# Fitting a minibinder to the colicin-D immunity protein

This site on the colicin-D immunity protein posed a problem of mixed chemistry. A small hydrophobic patch of phenylalanine and isoleucine lay among acidic and basic side chains, next to a loop rich in carboxylates and tyrosines. A binder had to cover the nonpolar surface while making up for the water it displaced from the polar groups around it.

Target sequence: MSKIKLIELGKDFLNKKITADDFVSNIVLARRELYGVEEPNKDINHCGGELFIIADCYNPEPDRESYELDEAGLRNEVRATLEKFKLL

Starting binder, 94 residues: MTERERQLRKAFHEGLMAKKKVEDNPEISAEEVVKLMEGLLERMKKIKPEHADELEKDFGKIMEEVLEYGEGDNEFLVDSMYKVMDVMQHIKLQ

Predicted complex (target, then binder):
């Protein structure tokens, strides 16, 4: 498995192939499996790291803090991040 | 969600904001970046004290490189922020 998997999960979420809950749970699982895996492509590495943090901030409940994301916010941040690294 | 998990989420947000601060301020000094990293390090050590030695070692190595090579090179400083964020993510998943 390579860190491109994190990018693929983000794209699948944007394309509505997986739900927000699935995106968040799968990105955690992928990150665990990628421990120690070196990624030579800086953009993939950095983007994957930001996607993990963005996913970690997802809170679908009304008790959401100001820095936390509902689904619309999550979708906007995932899109913006992938665009920033020119991976969308 | 546990209190520890909530604190980790907030620490990650703070890490991302610190990285954005470096990106948005091309004139930021290497010393200022080290101060940001020290803040994140102390935060992580409080949340996961059982990993304090690993945190000190890994953050310390990155901060030394920042002080040695980072002044005047904003891209290097930004890359270094991504390195500390990677350490934080690794420690969270332990």
């Amino acid at each position: 498995m390579s860190k491109i998997k994190l990018i693929e999960l983000g794209k699948d979420f944007l394309n509505k192939k997986i739900t927000a809950d699935d995106f968040v749970s799968n990105i955690v699982l992928a990150r665990r499996e990628l421990y120690g895996v070196e990624e030579p492509n800086k953009d993939i590495n950095h983007c994957g790291g930001e996607l993990f943090i963005i996913a970690d901030c997802y809170n679908p409940e009304p008790d959401r803090e100001s820095y936390e994301l509902d689904e619309a916010g999550l979708r906007n941040e995932v899109r913006a991040t992938l665009e920033k690294f020119k991976l969308l | 969600m546990t209190e520890r998990e909530r604190q980790l989420r907030k620490a990650f947000h703070e890490g991302l904001m610190a990285k954005k601060k470096v990106e948005d301020n091309p004139e930021i000094s290497a010393e200022e970046v080290v101060k940001l990293m020290e803040g994140l390090l102390e935060r992580m050590k409080k949340i996961k004290p059982e990993h304090a030695d690993e945190l000190e070692k890994d953050f310390g190595k990155i901060m030394e490189e920042v002080l040695e090579y980072g002044e005047g090179d904003n891209e290097f400083l930004v890359d270094s922020m991504y390195k500390v964020m990677d350490v934080m993510q690794h420690i969270k998943l332990q």

The binder met the target through helices 1 and 4. Each round tested a change against the baseline, meaning the best design up to that point. All structures and binding outcomes were computational estimates, and none was measured.

## 1. Q89N

With Q89N in binder helix 4, predicted binding got worse. The glutamine had hydrogen-bonded to target R31 and the backbone of G49 while resting against F52. Asparagine, a methylene shorter, kept only the F52 contact, probably because its amide could not reach the polar partners. The change was dropped.

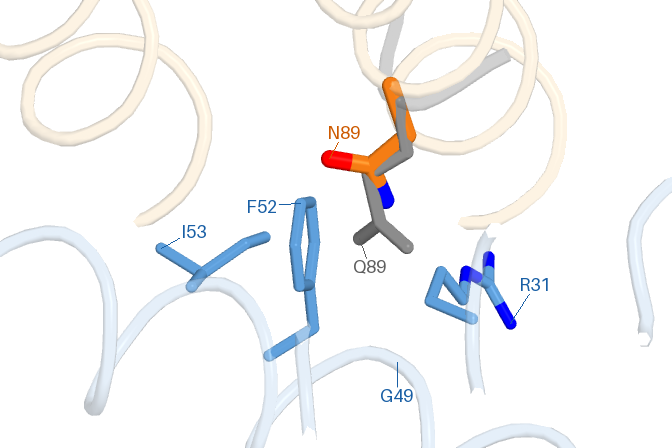
Q89N beside target R31, G49, F52 and I53, with the old side chain in gray, the new one in orange and target residues in blue. In every panel, a dashed line is a polar contact in that particular model; the text follows the consensus of the predictions, so the two can differ.

## 2. K10R

The modelled affinity conferred by K10R, in helix 1, roughly equalled that of the baseline. Both side chains lay against target Y67, and arginine added a salt bridge to E65. Binder R9, however, lost its contacts with target C57 and the Y58 backbone, which may have offset the gain. K10 stayed.

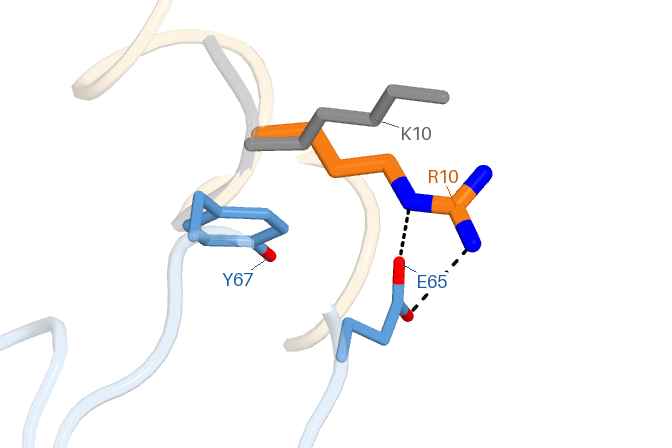
K10R with target E65 and Y67.

## 3. H13Y

Introduced into helix 1, H13Y gave an improved predicted affinity. Histidine had touched only target Y67, whereas tyrosine reached C57 as well. The larger ring plausibly covered more nonpolar surface where the target helix gave way to the loop. Y13 entered the baseline.

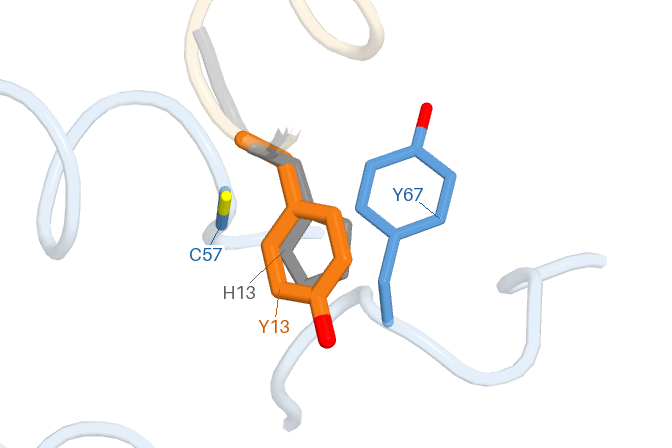
H13Y with target C57 and Y67.

## 4. Q89E

When it came to Q89E, computed binding weakened. Glutamate stayed against target R31 and F52 and formed a salt bridge with R31, but the hydrogen bond to the G49 backbone disappeared. Unlike an amide, a carboxylate cannot donate to a backbone carbonyl, and the new charge pair apparently did not cover the loss. Q89 was retained.

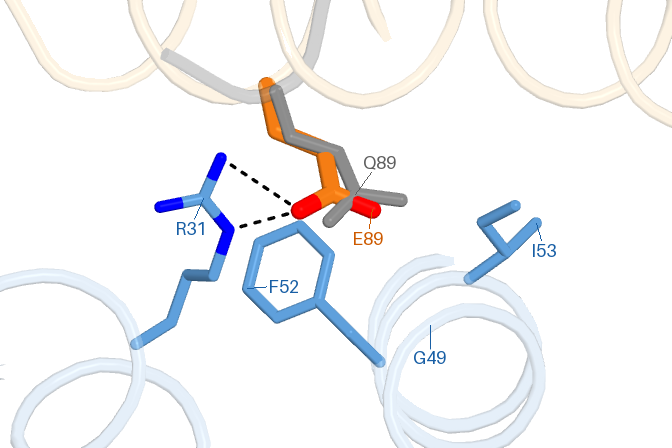
Q89E among target R31, G49, F52 and I53.

## 5. R9E

The affinity predicted for R9E, in helix 1, trailed that of the baseline. Arginine had hydrogen-bonded to the backbone of target D56 and Y58 and paired with E68. Glutamate gave these up for a hydrogen bond to Y67 and brought its negative charge close to E68. Lost bonds and repulsion probably both contributed, and the change was discarded.

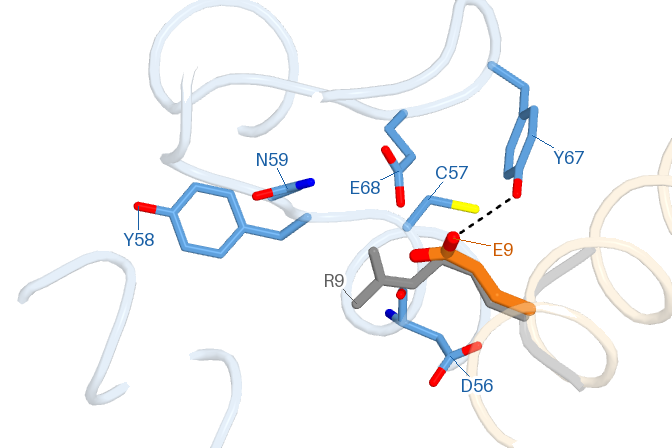
R9E near target D56, C57, Y58, Y67 and E68.

## 6. R6I

Placed in helix 1, R6I left the modelled affinity severely compromised. Arginine had formed salt bridges with target D63 and E68, while isoleucine merely grazed Y67. Binder R9 and F12 also lost packing against target D56 and I53, respectively. The acidic loop appeared to need a long, positively charged partner here, so R6 stayed.

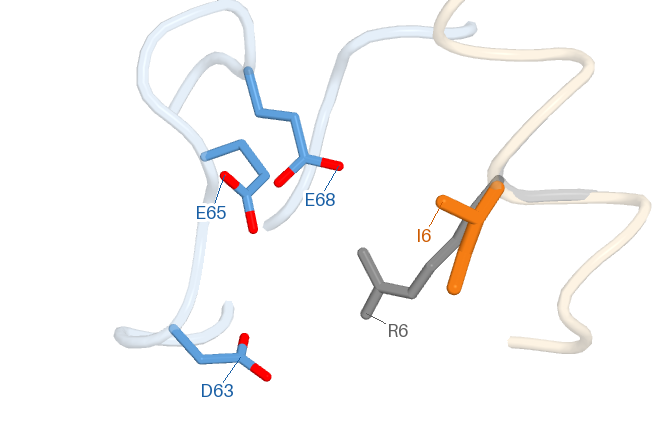
R6I with target D63, E65 and E68.

## 7. Q89Y

With Q89Y, binding was predicted to get worse. Tyrosine lay against target R31 and F52, as glutamine had, but made no hydrogen bond to R31 or the G49 backbone. Binder L93 also lost touch with target R31. The ring seemed to surrender polar bonds without reaching any new residue, and it was not kept.

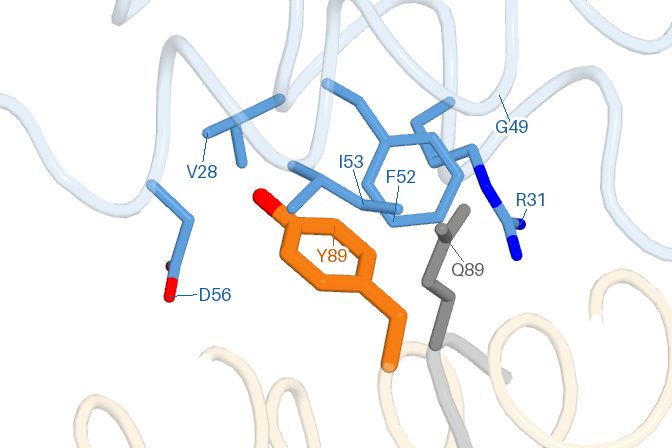
Q89Y among target V28, R31, G49, F52, I53 and D56.

## 8. Y82S

The computed affinity with Y82S, in helix 4, fell short of the baseline. Tyrosine had covered target H46 and E50 and hydrogen-bonded to E50, whereas serine only brushed H46. Binder Q89 also lost its bond to the target G49 backbone. Serine was probably too small to span the gap, and the change was dropped.

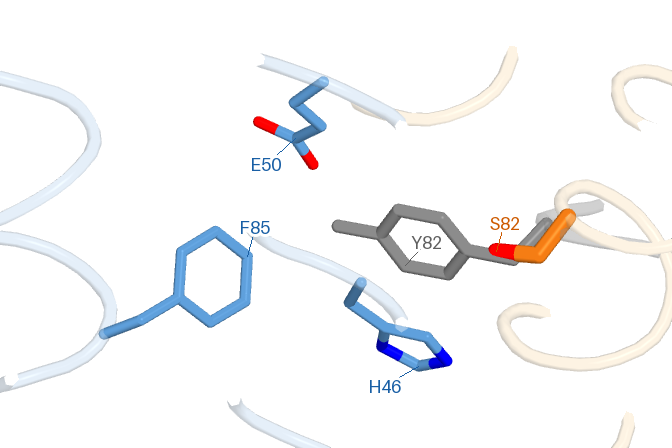
Y82S with target H46, E50 and F85.

## 9. Y82H

Introduced at the same position, Y82H gave a greatly improved predicted affinity. Histidine let go of target E50, stayed against H46, and gained both packing and a hydrogen bond with N45. On helix 1, binder K19 now hydrogen-bonded to target H46 and no longer sat near the like charge of K84, which paired with binder E23.

A compact polar ring may have suited N45 while leaving room for the lysine to settle. The E23 pairing was unlikely to be the whole explanation, since it had also appeared in rounds that fared worse. H82 joined Y13 in the baseline.

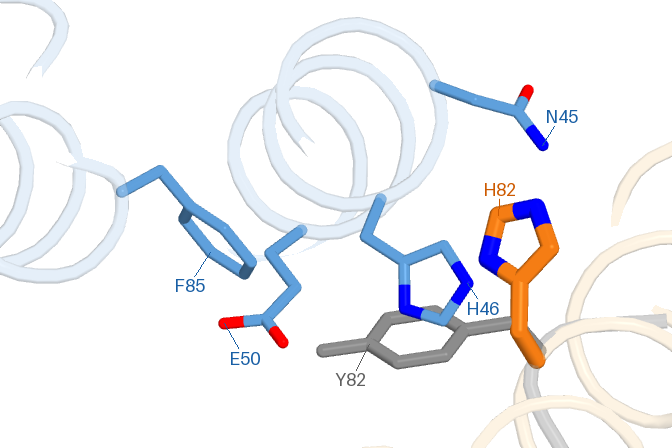
Y82H with target N45, H46, E50 and F85.

## 10. K20R

As for K20R in helix 1, modelled binding stayed about where it was. Lysine had only skimmed target E50, E77 and K84. Arginine formed a salt bridge with E77 but also approached the positive K84, so attraction and repulsion may have cancelled. The baseline kept K20.

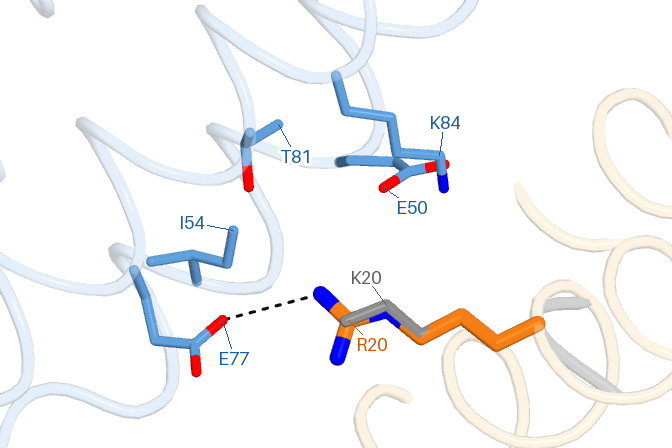
K20R near target E50, E77 and K84.

## 11. Q89F

The expected affinity with Q89F about matched that of the baseline. Phenylalanine lost the hydrogen bonds to target R31 and G49 but spread across R31, R32, Y35 and F52. Elsewhere, binder M85 gained contact with target I53, and binder K92 lost its salt bridge to target D56.

Broader packing may have repaid the missing bonds, as it had not for tyrosine, although the two rings were tested on different baselines. Q89 stayed.

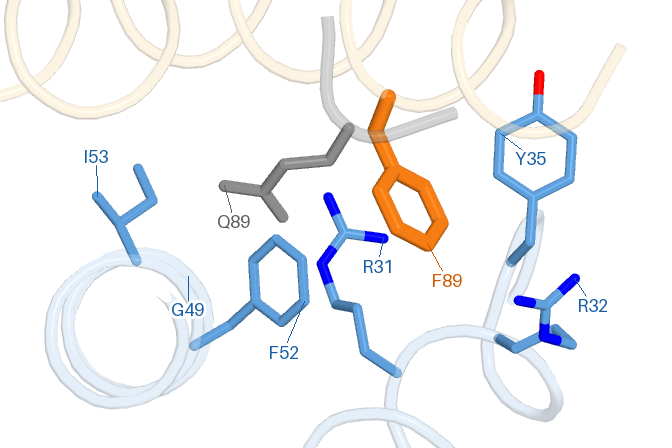
Q89F among target R31, R32, Y35, G49 and F52.

## 12. R9K

Introduced into the binder, R9K lowered the predicted affinity. Lysine preserved the salt bridge to target E68 but lost the C57 contact and the hydrogen bonds to the D56 and Y58 backbone. On this baseline, arginine's broad, hydrogen-donating guanidinium group seemed to supply something beyond charge. R9 was retained.

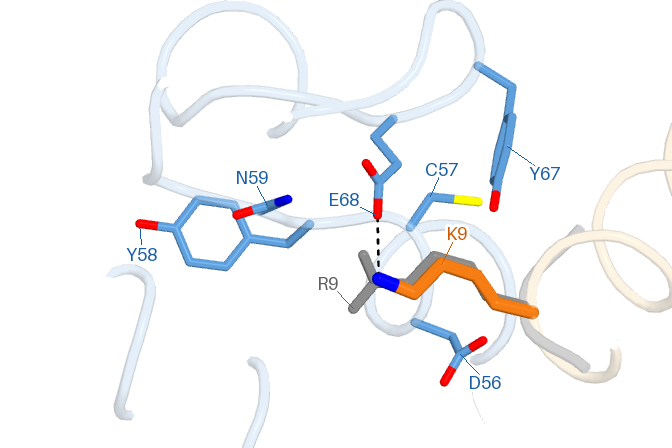
R9K near target D56, C57, Y58, Y67 and E68.

## 13. E23V

With E23V in helix 1, computed binding got worse. Glutamate had sat near the like charge of target E50 but had also paired with K84. Valine made no lasting contact with the target, and binder H90 lost its hydrogen bond to target Y35. The salt bridge was apparently worth more than relief from the repulsion, and E23 stayed.

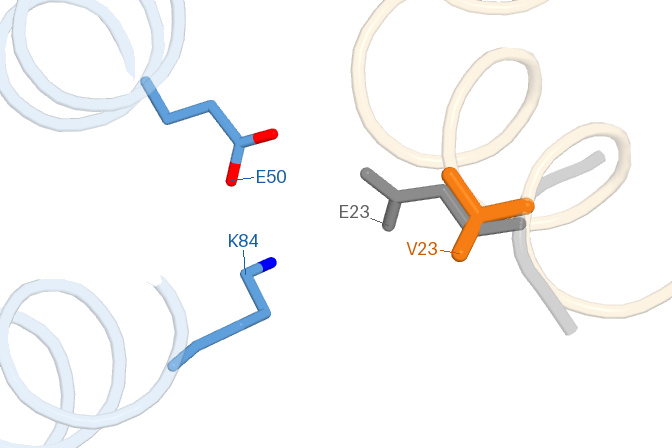
E23V with target E50 and K84.

## 14. H82N

The modelled affinity conferred by H82N fell far below that of the baseline. Asparagine touched and hydrogen-bonded to target H46 but no longer engaged N45. Binder K19 lost its hold on target H46 and again lay near K84. This undid much of what round 9 had brought, supporting the idea that the N45 contact and the lysine's placement mattered, though it did not separate them. H82 was kept.

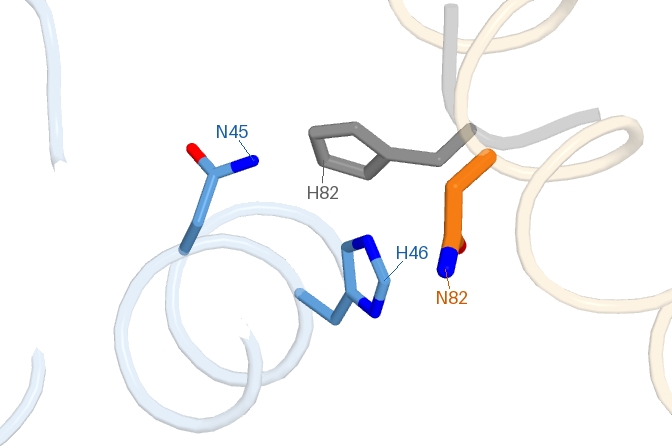
H82N with target N45 and H46.

## 15. K10R

Tried on the baseline carrying Y13 and H82, K10R left the predicted affinity essentially conserved. Arginine again paired with target E65 and lay against Y67, this time adding a backbone hydrogen bond with Y67. Binder R9 lost nothing, which weakened the trade-off explanation from round 2. The contacts did not explain the lack of gain, and K10 stayed.

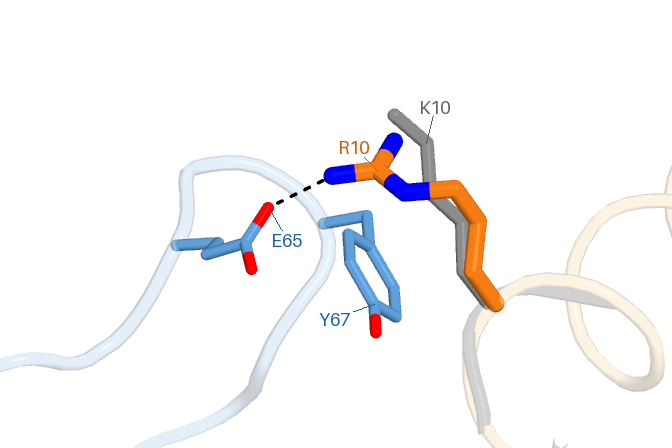
K10R beside target E65 and Y67.

## 16. F12L

When it came to F12L in helix 1, predicted binding got better. Leucine kept the contacts with target F52 and I53 and shed the one with D56. On helix 4, binder M85 and Q89 gained contact with target I53, and binder D86 added a backbone hydrogen bond with target R31. The smaller side chain may have let both helices close more snugly over the hydrophobic patch. L12 was carried forward.

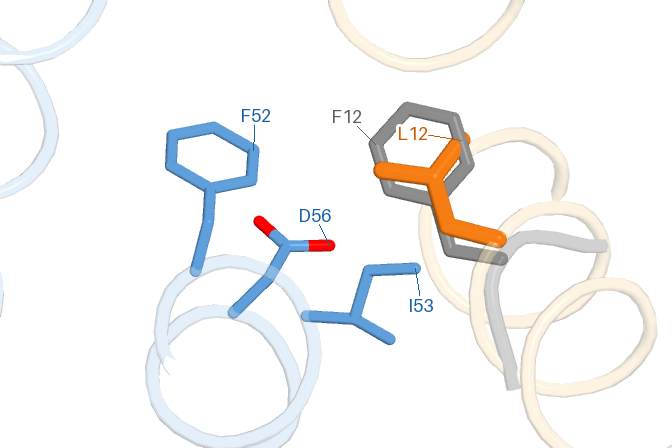
F12L with target F52, I53 and D56.

## 17. D86E

The computed affinity with D86E, in helix 4, was about level with the baseline. Aspartate had formed salt bridges with target K3 and R31, along with the backbone hydrogen bond to R31. The longer glutamate kept only the K3 pairing, suggesting that this position's links to R31 were dispensable. D86 remained.

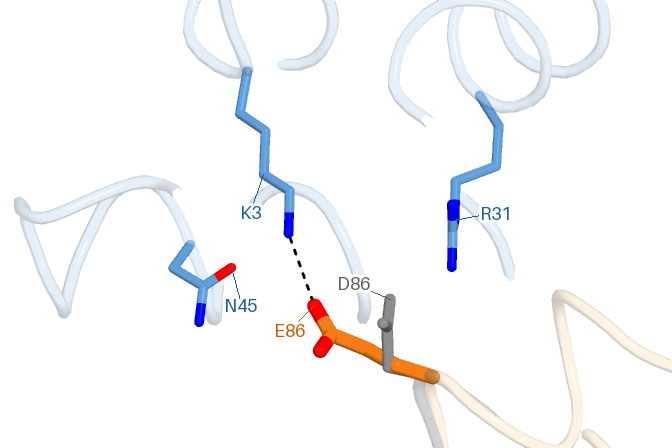
D86E with target K3, R31 and N45.

## 18. R9K

Introduced into the baseline that now carried L12, R9K left the modelled affinity about the same. As in round 12, lysine held the salt bridge to target E68 while losing C57 and the backbone bonds to D56 and Y58. Those contacts did not reveal why the same loss was now tolerated, and the cost may have depended on the surrounding design. R9 stayed.

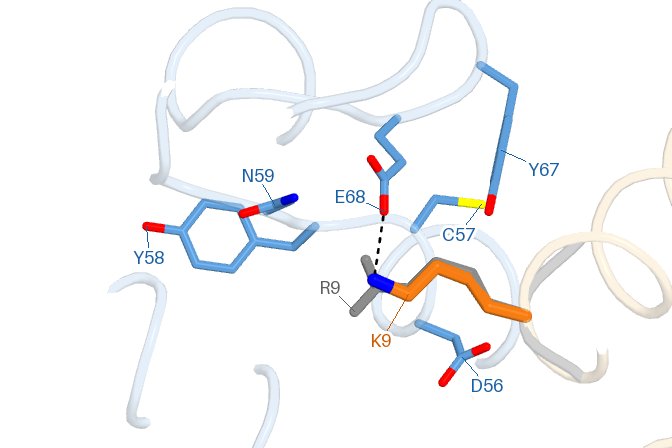
R9K beside target D56, C57, Y58, Y67 and E68.

## 19. Q89V

With Q89V, predicted binding stayed roughly where it was. Valine lost the hydrogen bonds to target R31 and G49, remained against F52 and I53, and added packing on R31. Binder L12 and K92 both lost contact with target F52. As with phenylalanine, new nonpolar contact may have stood in for the polar bonds. The change was not adopted.

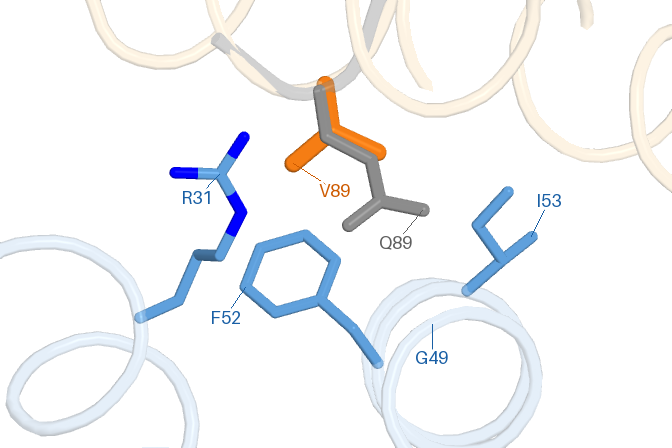
Q89V among target R31, G49, F52 and I53.

## The final design

The best design was the baseline set in round 16, carrying F12L, H13Y and Y82H. Its predicted binding was far better than that of the starting binder, and its interface was modelled with confidence.

Final sequence: MTERERQLRKALYEGLMAKKKVEDNPEISAEEVVKLMEGLLERMKKIKPEHADELEKDFGKIMEEVLEYGEGDNEFLVDSMHKVMDVMQHIKLQ

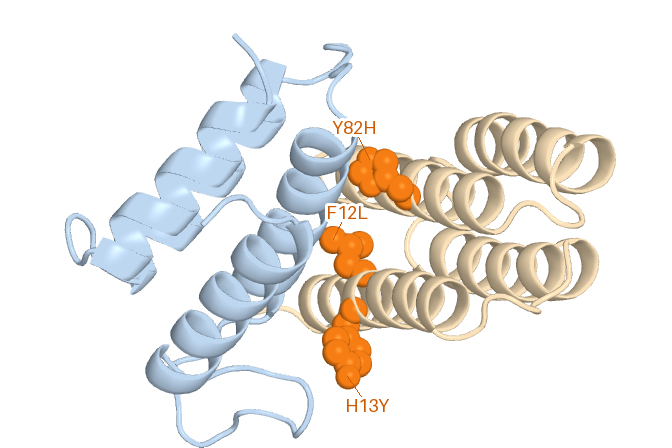
The whole final complex, with the target in pale blue, the binder in pale orange and the changed side chains L12, Y13 and H82 as orange spheres.

## What this target wanted from a binder

At the hydrophobic patch of target F52 and I53, the predictions favored aliphatic cover from binder L12, L16, M85 and L93. Of these, only position 12 was varied, and there leucine outperformed phenylalanine. Next to it, tyrosine at binder position 13 suited target C57 and Y67 better than histidine did.

Facing the acidic loop, the predictions favored positive charge at binder positions 6 and 9. Arginine was the safer choice at 9, since lysine matched it on only one baseline. Binder position 23 did better with a glutamate that could pair with target K84 than with valine.

On helix 4, the strongest preference was for histidine at 82, which engaged target N45 and H46 while binder K19 also bonded to H46. At binder position 89, nothing surpassed glutamine with its bonds to target R31 and G49. Phenylalanine and valine matched it on later baselines, while asparagine, glutamate and tyrosine fell behind on earlier ones.

The predictions argued against replacing the charge at binder position 6 or 23 with a branched hydrophobic residue, placing an acid at 9, or shrinking 82 to serine or asparagine. Extra salt bridges from arginine at 10 or 20 brought no clear benefit, so an added contact did not by itself mean stronger predicted binding.